How do you cover a greasy patch of protein when its rim is charged? That is the problem posed by this site on an AhpC/TSA family protein from Paenibacillus, where leucines, tyrosines and an isoleucine sit among acidic side chains. A binder has to shield the nonpolar surface while leaving the nearby carboxylates either water or a polar partner.

The target sequence: MVNDAGVLKNSHMKFFKSPRNFNVEAGDYFKNFVVNESGLKMYDLIKREHLLAIFLSIDCPTCEDSLHIIDSYSLKKPDVNIAVFINADDVTTQLLNDYYKGRIFISSVGKERMKDELQVFSFPRGFMLNKYGQVLRSEVCGADFAMDMLLMPLRKLSI

The starting design, a 63-residue minibinder: PDRTPLRLIRFLKRMELDPGEIRKILRLFRENPDPRSRFEFIVEDGDEIRDVRRFIREIIRRQ

Modelled complex:
Amino acid sequence: MVNDAGVLKNSHMKFFKSPRNFNVEAGDYFKNFVVNESGLKMYDLIKREHLLAIFLSIDCPTCEDSLHIIDSYSLKKPDVNIAVFINADDVTTQLLNDYYKGRIFISSVGKERMKDELQVFSFPRGFMLNKYGQVLRSEVCGADFAMDMLLMPLRKLSI
Amino acid sequence: PDRTPLRLIRFLKRMELDPGEIRKILRLFRENPDPRSRFEFIVEDGDEIRDVRRFIREIIRRQ
Repeated sequence: MVNDAGVLKNSHMKFFKSPRNFNVEAGDYFKNFVVNESGLKMYDLIKREHLLAIFLSIDCPTCEDSLHIIDSYSLKKPDVNIAVFINADDVTTQLLNDYYKGRIFISSVGKERMKDELQVFSFPRGFMLNKYGQVLRSEVCGADFAMDMLLMPLRKLSI
Repeated sequence: PDRTPLRLIRFLKRMELDPGEIRKILRLFRENPDPRSRFEFIVEDGDEIRDVRRFIREIIRRQ
């Protein structure tokens, strides 16, 4: 069943999904979690119409590819709002913030919080959120093609 | 070429450099325009962490 906004009515769909495999999908609202020690929340990062949220881990080899793509994209499209949440210690996170000179919001989020609180189970994982925090698209985003798919909602809005 | 800093940060932390030293190396990595002059750190069997760290500190000093 699809409502007038094109969003699936998913109340009885939950009976068919394992709790351990319940991923955040298009149409769901991403949790408005506290992202750092300052009390800042996820939705506070949505500065314009969208937020590109990317989840990484320091232990993840393909996360380097995602970060490279994000760096290149942030230079070409500086008005796209990008946040990176990385499983890494505070020192590493600060070094990354210094390296990118504030073009990318980067905060440390432990792997346990990502799994238990945010339902992020694999890396690299990306979400394109609208201004309401609703997921427009979600991808495992270690390659250029997956990043292109993740950015698709922006292209549709630039008509 | 791979331009991401993640592997480099992990390596420099393993060599027990402090954050200020790591930041200086990251600046050099970011600002090197010529791939042929790009440095890489290679740790061979038998290398001591303190000897590798000394070498990296010399690179920092020569900038």

All structures and binding outcomes here come from computational prediction, not measurement.

At the outset, the binder's first helix lays P5, L6 and I9 against a target surface that includes L67, L95 and L96. Its second helix runs past target V91, L95, D98 and Y99. Each new design is made from, and compared with, the best so far, called the reference.

## Design 1: R3F

R3F, in the binder's opening loop, is predicted to strengthen binding. The arginine only grazes target Y99, and the phenylalanine finds no lasting partner. Nearby, binder R7 gains a salt bridge to target E64, which loses its hydrogen bonds from binder T4 and the R7 backbone. The benefit may therefore be indirect. This design becomes the reference.

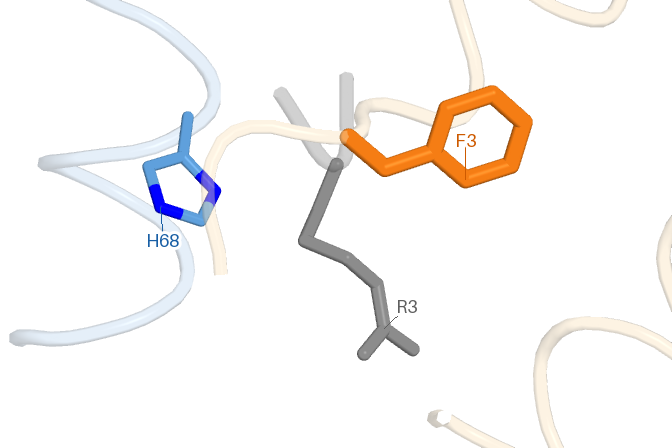
R3F near target H68, with the old side chain in gray, the new one in orange and the target residue in blue. Only one of the repeated predictions is pictured each time, with dashes for its possible hydrogen bonds; some don't hold up in repeat predictions, and the text doesn't count them.

## Design 2: P5W

With P5W in helix 1, the design is expected to be a much weaker binder. The proline rests against target Y99, whereas the tryptophan variant cannot be placed reliably. A large indole probably overfills a space suited to a compact ring. P5 stays.

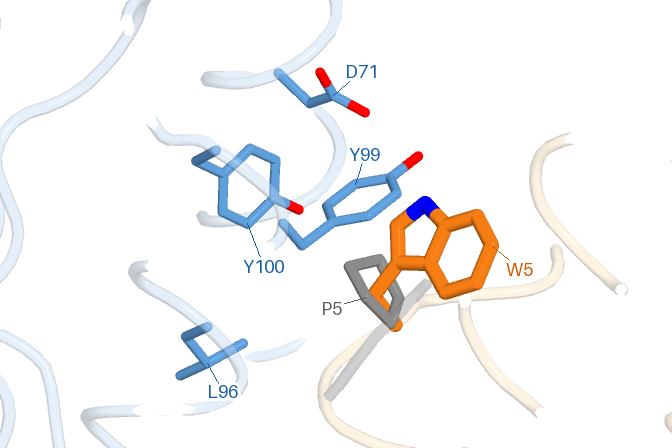
P5W with target D71, L96, Y99 and Y100.

## Design 3: R10K

The calculation favors R10K, also in helix 1. Like arginine, the lysine lies against target I58 and forms a salt bridge with target E64. It also packs against that glutamate and donates a hydrogen bond to the I58 backbone, so the slimmer cation may fit this edge more neatly. Binder R30 picks up a hydrogen bond to the backbone of target Y99 as well. K10 is carried forward.

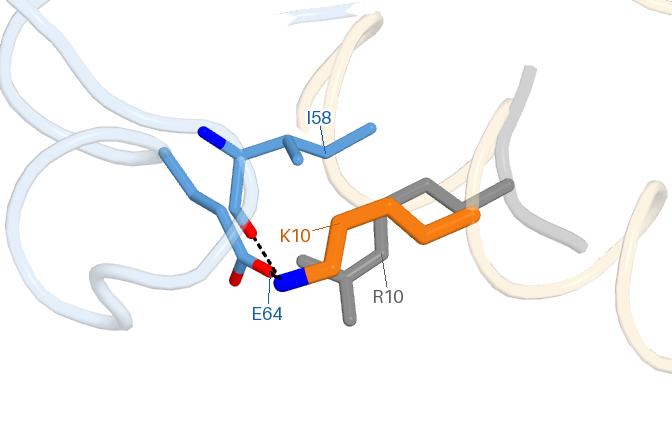
R10K with target I58 and E64.

## Design 4: R23A

R23A, in helix 2, leaves predicted binding about the same. The arginine covers target L95 and pairs with target D98, while alanine only brushes L95. That salt bridge seems to add little, perhaps because water competes well for charges at the rim. The reference keeps R23.

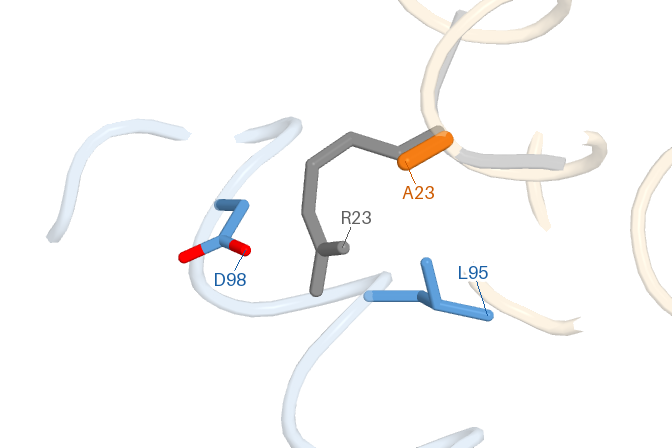
R23A with target L95 and D98.

## Design 5: P1L, P5I and L26F

Together, P1L, P5I and L26F are predicted to diminish binding sharply. In the reference, the terminal P1 touches target H68, P5 meets target Y99 and Y100, and L26 in helix 2 lies on target L95 and Y99. The variant has no dependable bound structure. Extra bulk at 5 or 26 could crowd the patch, but no single mutation can be blamed, and all are dropped.

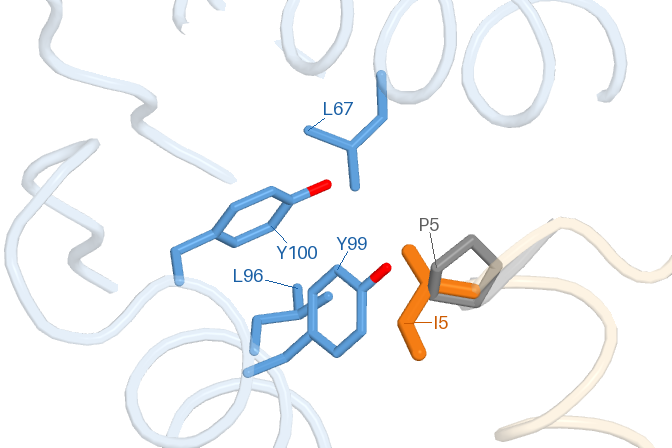
P5I with target L67, L96, Y99 and Y100.

## Design 6: L6R

L6R is far inferior by the score. This helix 1 leucine nestles against target I58, E64 and L96, and with arginine the binder's placement becomes uncertain. Even with a glutamate nearby, burying a charge among nonpolar groups is likely to be costly. L6 stays.

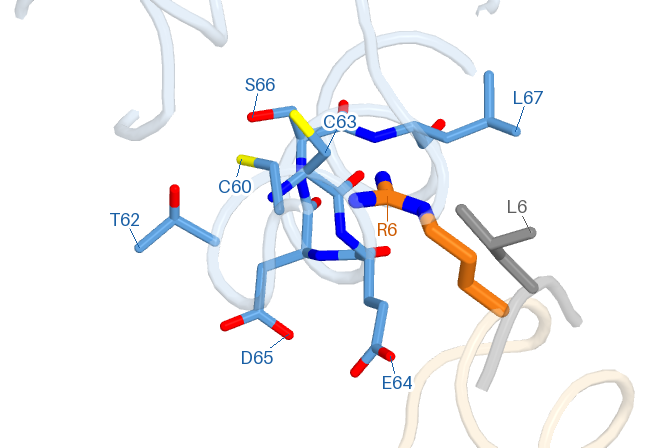
L6R, laid onto the earlier design's pose, with target C60, T62, C63, E64, D65, S66 and L67.

## Design 7: K24A

The calculation is essentially indifferent to K24A. Neither side chain at this helix 2 position keeps hold of the target, and the loss of binder T4's contact with target H68 appears to matter little. The reference is unchanged.

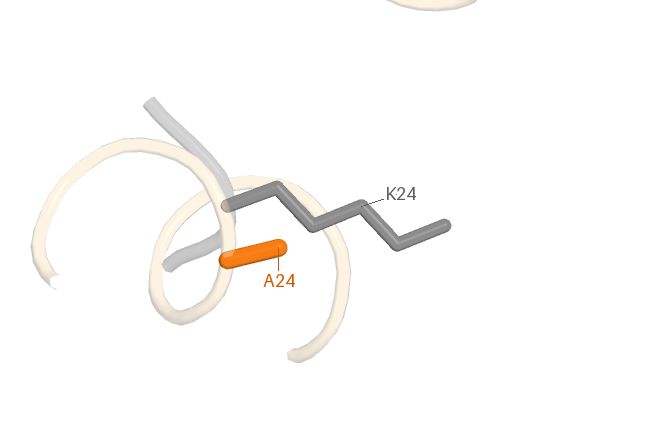
K24A, with no target residue close enough to draw.

## Design 8: L6N

L6N is predicted to weaken binding greatly. Leucine's packing with target I58, E64 and L96 gives way to a complex too uncertain to interpret. Asparagine is neutral and close to leucine in size, so this result and L6R together suggest that the position needs a nonpolar side chain. The mutation is discarded.

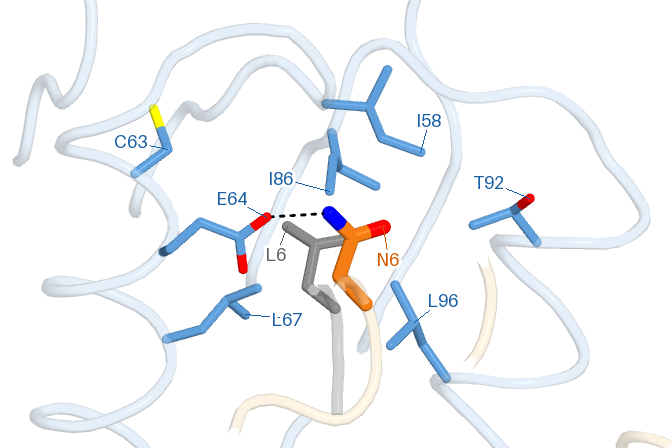
L6N with target I58, C63, E64, L67, I86, T92 and L96.

## Design 9: P19V and L26K

The helix 2 pair P19V and L26K is strongly disfavored by the calculation. P19 normally sits on target V91, and L26 on target L95 and Y99, but no trustworthy arrangement emerges for the variant. A lysine charge on the greasy patch is a plausible cause, although the valine's effect is not isolated. Neither is kept.

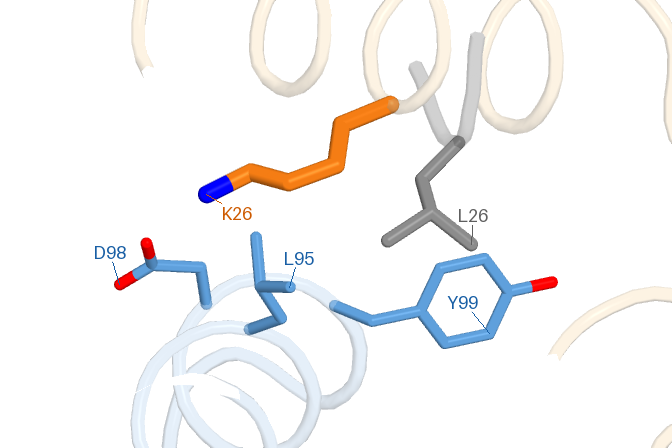
L26K, laid onto the earlier design's pose, with target L95, D98 and Y99.

## Design 10: R7F and K13P

Combining R7F and K13P in helix 1 is expected to make a far weaker binder. R7 forms salt bridges with target E64 and D65, while K13 pairs with target D89 and hydrogen-bonds to target T92. Neither replacement can supply that chemistry, and proline may also disrupt the helix. The variant's binding mode is unresolved, the two effects cannot be separated, and the reference stands.

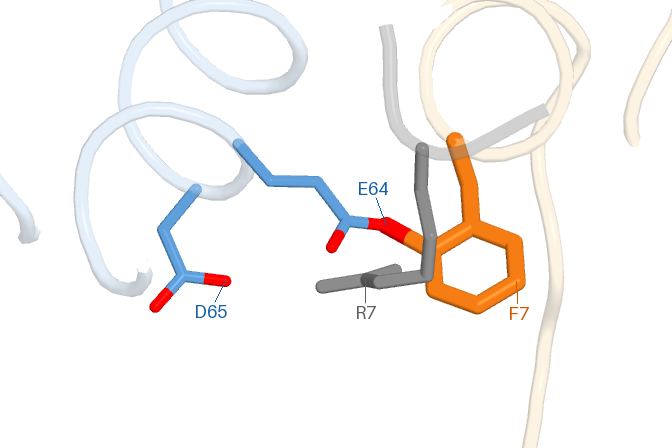
R7F with target E64 and D65.

## Design 11: D2K, T4S and P19Q

D2K, T4S and P19Q are jointly predicted to boost binding. In the opening loop, K2 leans on target H68, where the aspartate had no stable contact. Position 4 leaves H68 to lie against target E64 and hydrogen-bond to its backbone. Q19 retains proline's contact with target V91, reaches L95 and hydrogen-bonds to Q94.

Other residues adjust too. Binder F3 gains a backbone hydrogen bond to target H68 and contact with Y99, and binder P5 reaches target L67. Meanwhile, target Y99 loses its packing with binder F29 and its backbone hydrogen bond with binder R30. A closer fit at the rim may explain the gain, but the credit belongs to the set. All three enter the reference.

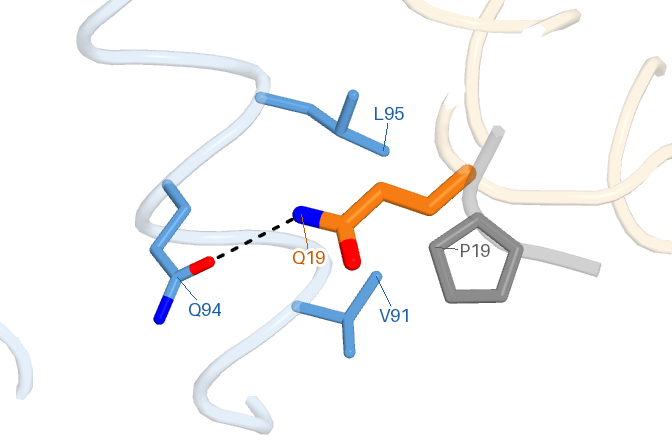
P19Q with target V91, Q94 and L95.

## Design 12: P1S

P1S is inferior by the score. Neither residue at the binder's N terminus consistently touches the target, so the contacts offer no explanation. P1 is retained.

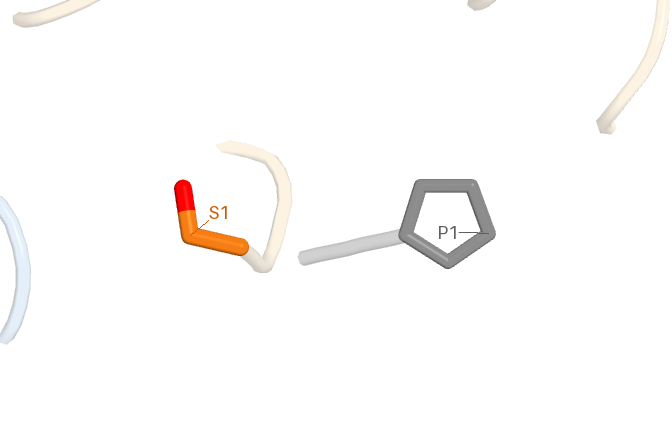
P1S, with the old binder laid onto the new pose and no target residue close enough to draw.

## Design 13: I9L

In helix 1, I9L is predicted to diminish binding greatly. Leucine keeps isoleucine's contacts with target L95 and L96 and adds T92. Binder L6 gains contact with target I58, while binder P5 loses target L96. These shifts do not readily explain so large a drop, though the altered branching may disturb neighboring packing. I9 stays.

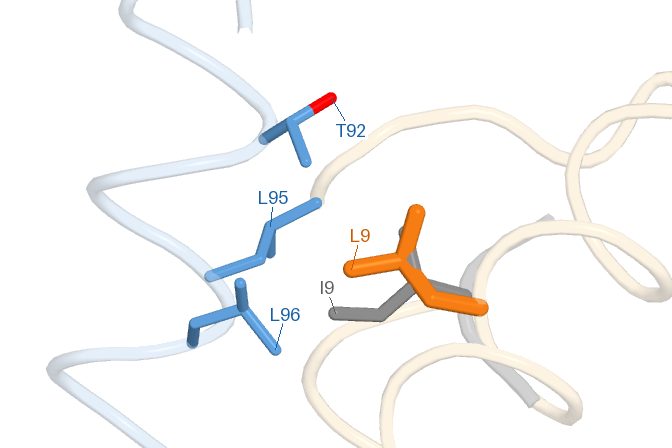
I9L with target T92, L95 and L96.

## Design 14: E58G

E58G, in the binder's fourth helix, is favored by the calculation. Neither glutamate nor glycine has a steady partner on the target, leaving the gain unexplained by contacts. G58 joins the reference.

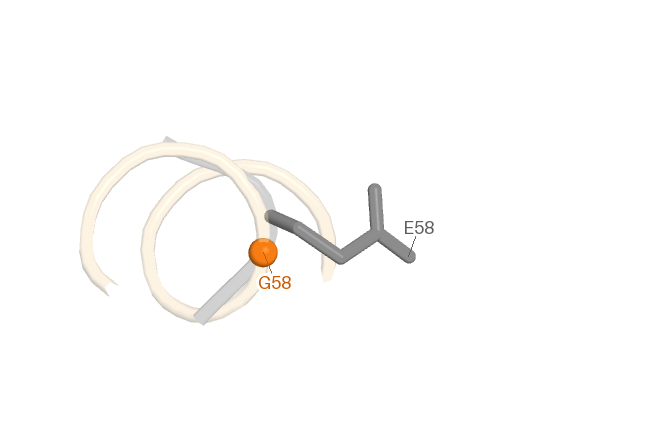
Binder E58G, with the old binder laid onto the new pose and no target residue close enough to draw.

## Design 15: G20E and I60T

With G20E in helix 2 and I60T in helix 4, the design is expected to be a stronger binder. Neither position engages the target persistently, before or after. Replacing glycine might steady helix 2, but that is conjecture, and either mutation could be responsible. Both are carried forward.

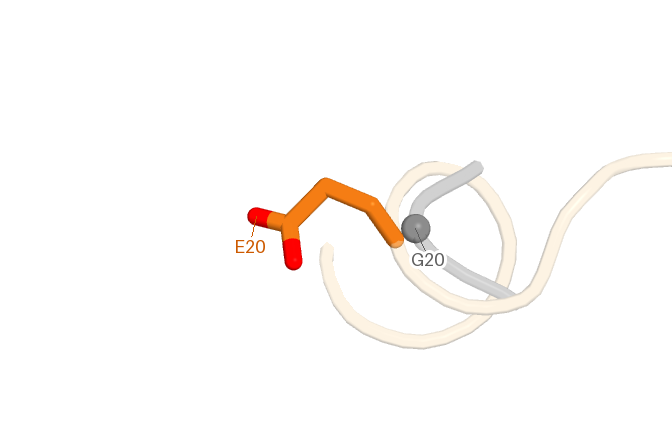
G20E, with no target residue close enough to draw.

## Design 16: L26T

L26T is predicted to weaken binding severely. Leucine presses against target L95, whereas the shorter, more polar threonine only skims L95 and Y99. Binder R36 gains a salt bridge to target D71 and a hydrogen bond to target Y99, but these apparently cannot replace the lost nonpolar packing. L26 stays.

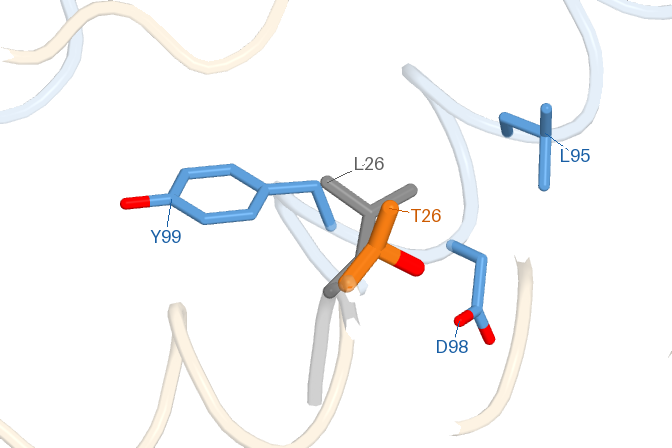
L26T with target L95, D98 and Y99.

## The final design

Design 15 is the best overall, carrying D2K, R3F, T4S, R10K, P19Q, G20E, E58G and I60T. It is far superior to the start by the score, and its interface is modelled with confidence.

Its sequence: PKFSPLRLIKFLKRMELDQEEIRKILRLFRENPDPRSRFEFIVEDGDEIRDVRRFIRGITRRQ

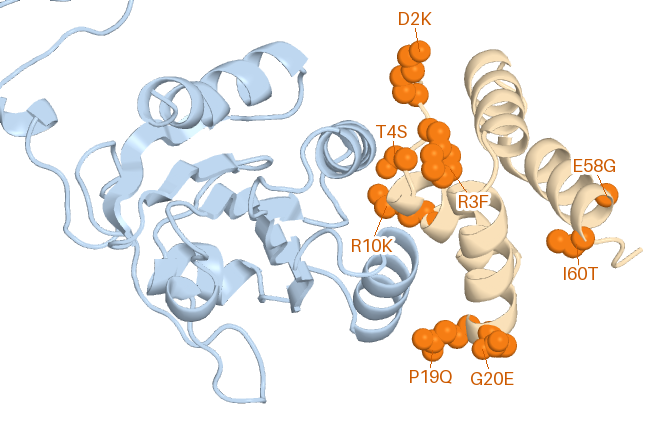
The final complex, with the target in pale blue, the binder in pale orange and side chains that differ from the start as orange spheres.

## What this target wants

The predictions favor a closely fitted nonpolar center. Binder P5, L6 and I9, joined by I22 and L26, cover the patch around target L67, L95, L96 and Y99. The preferred side chains are a compact ring at 5, leucine at 6 and 26, and isoleucine at 9, where even its isomer fares badly.

Around that center, the favored design answers the acidic rim with cations: binder R7 and K10 face target E64, and binder K13 faces target D89. Lysine is preferred to arginine at 10, while binder R23's salt bridge looks dispensable. Binder F3 is favored in the loop, and K2, S4 and Q19 are favored as a group at the edges.

The predictions argue against great bulk at binder position 5, charged or polar groups at 6, and a short polar side chain at 26. Extra polar contacts at the rim are not expected to make up for poor packing in the center.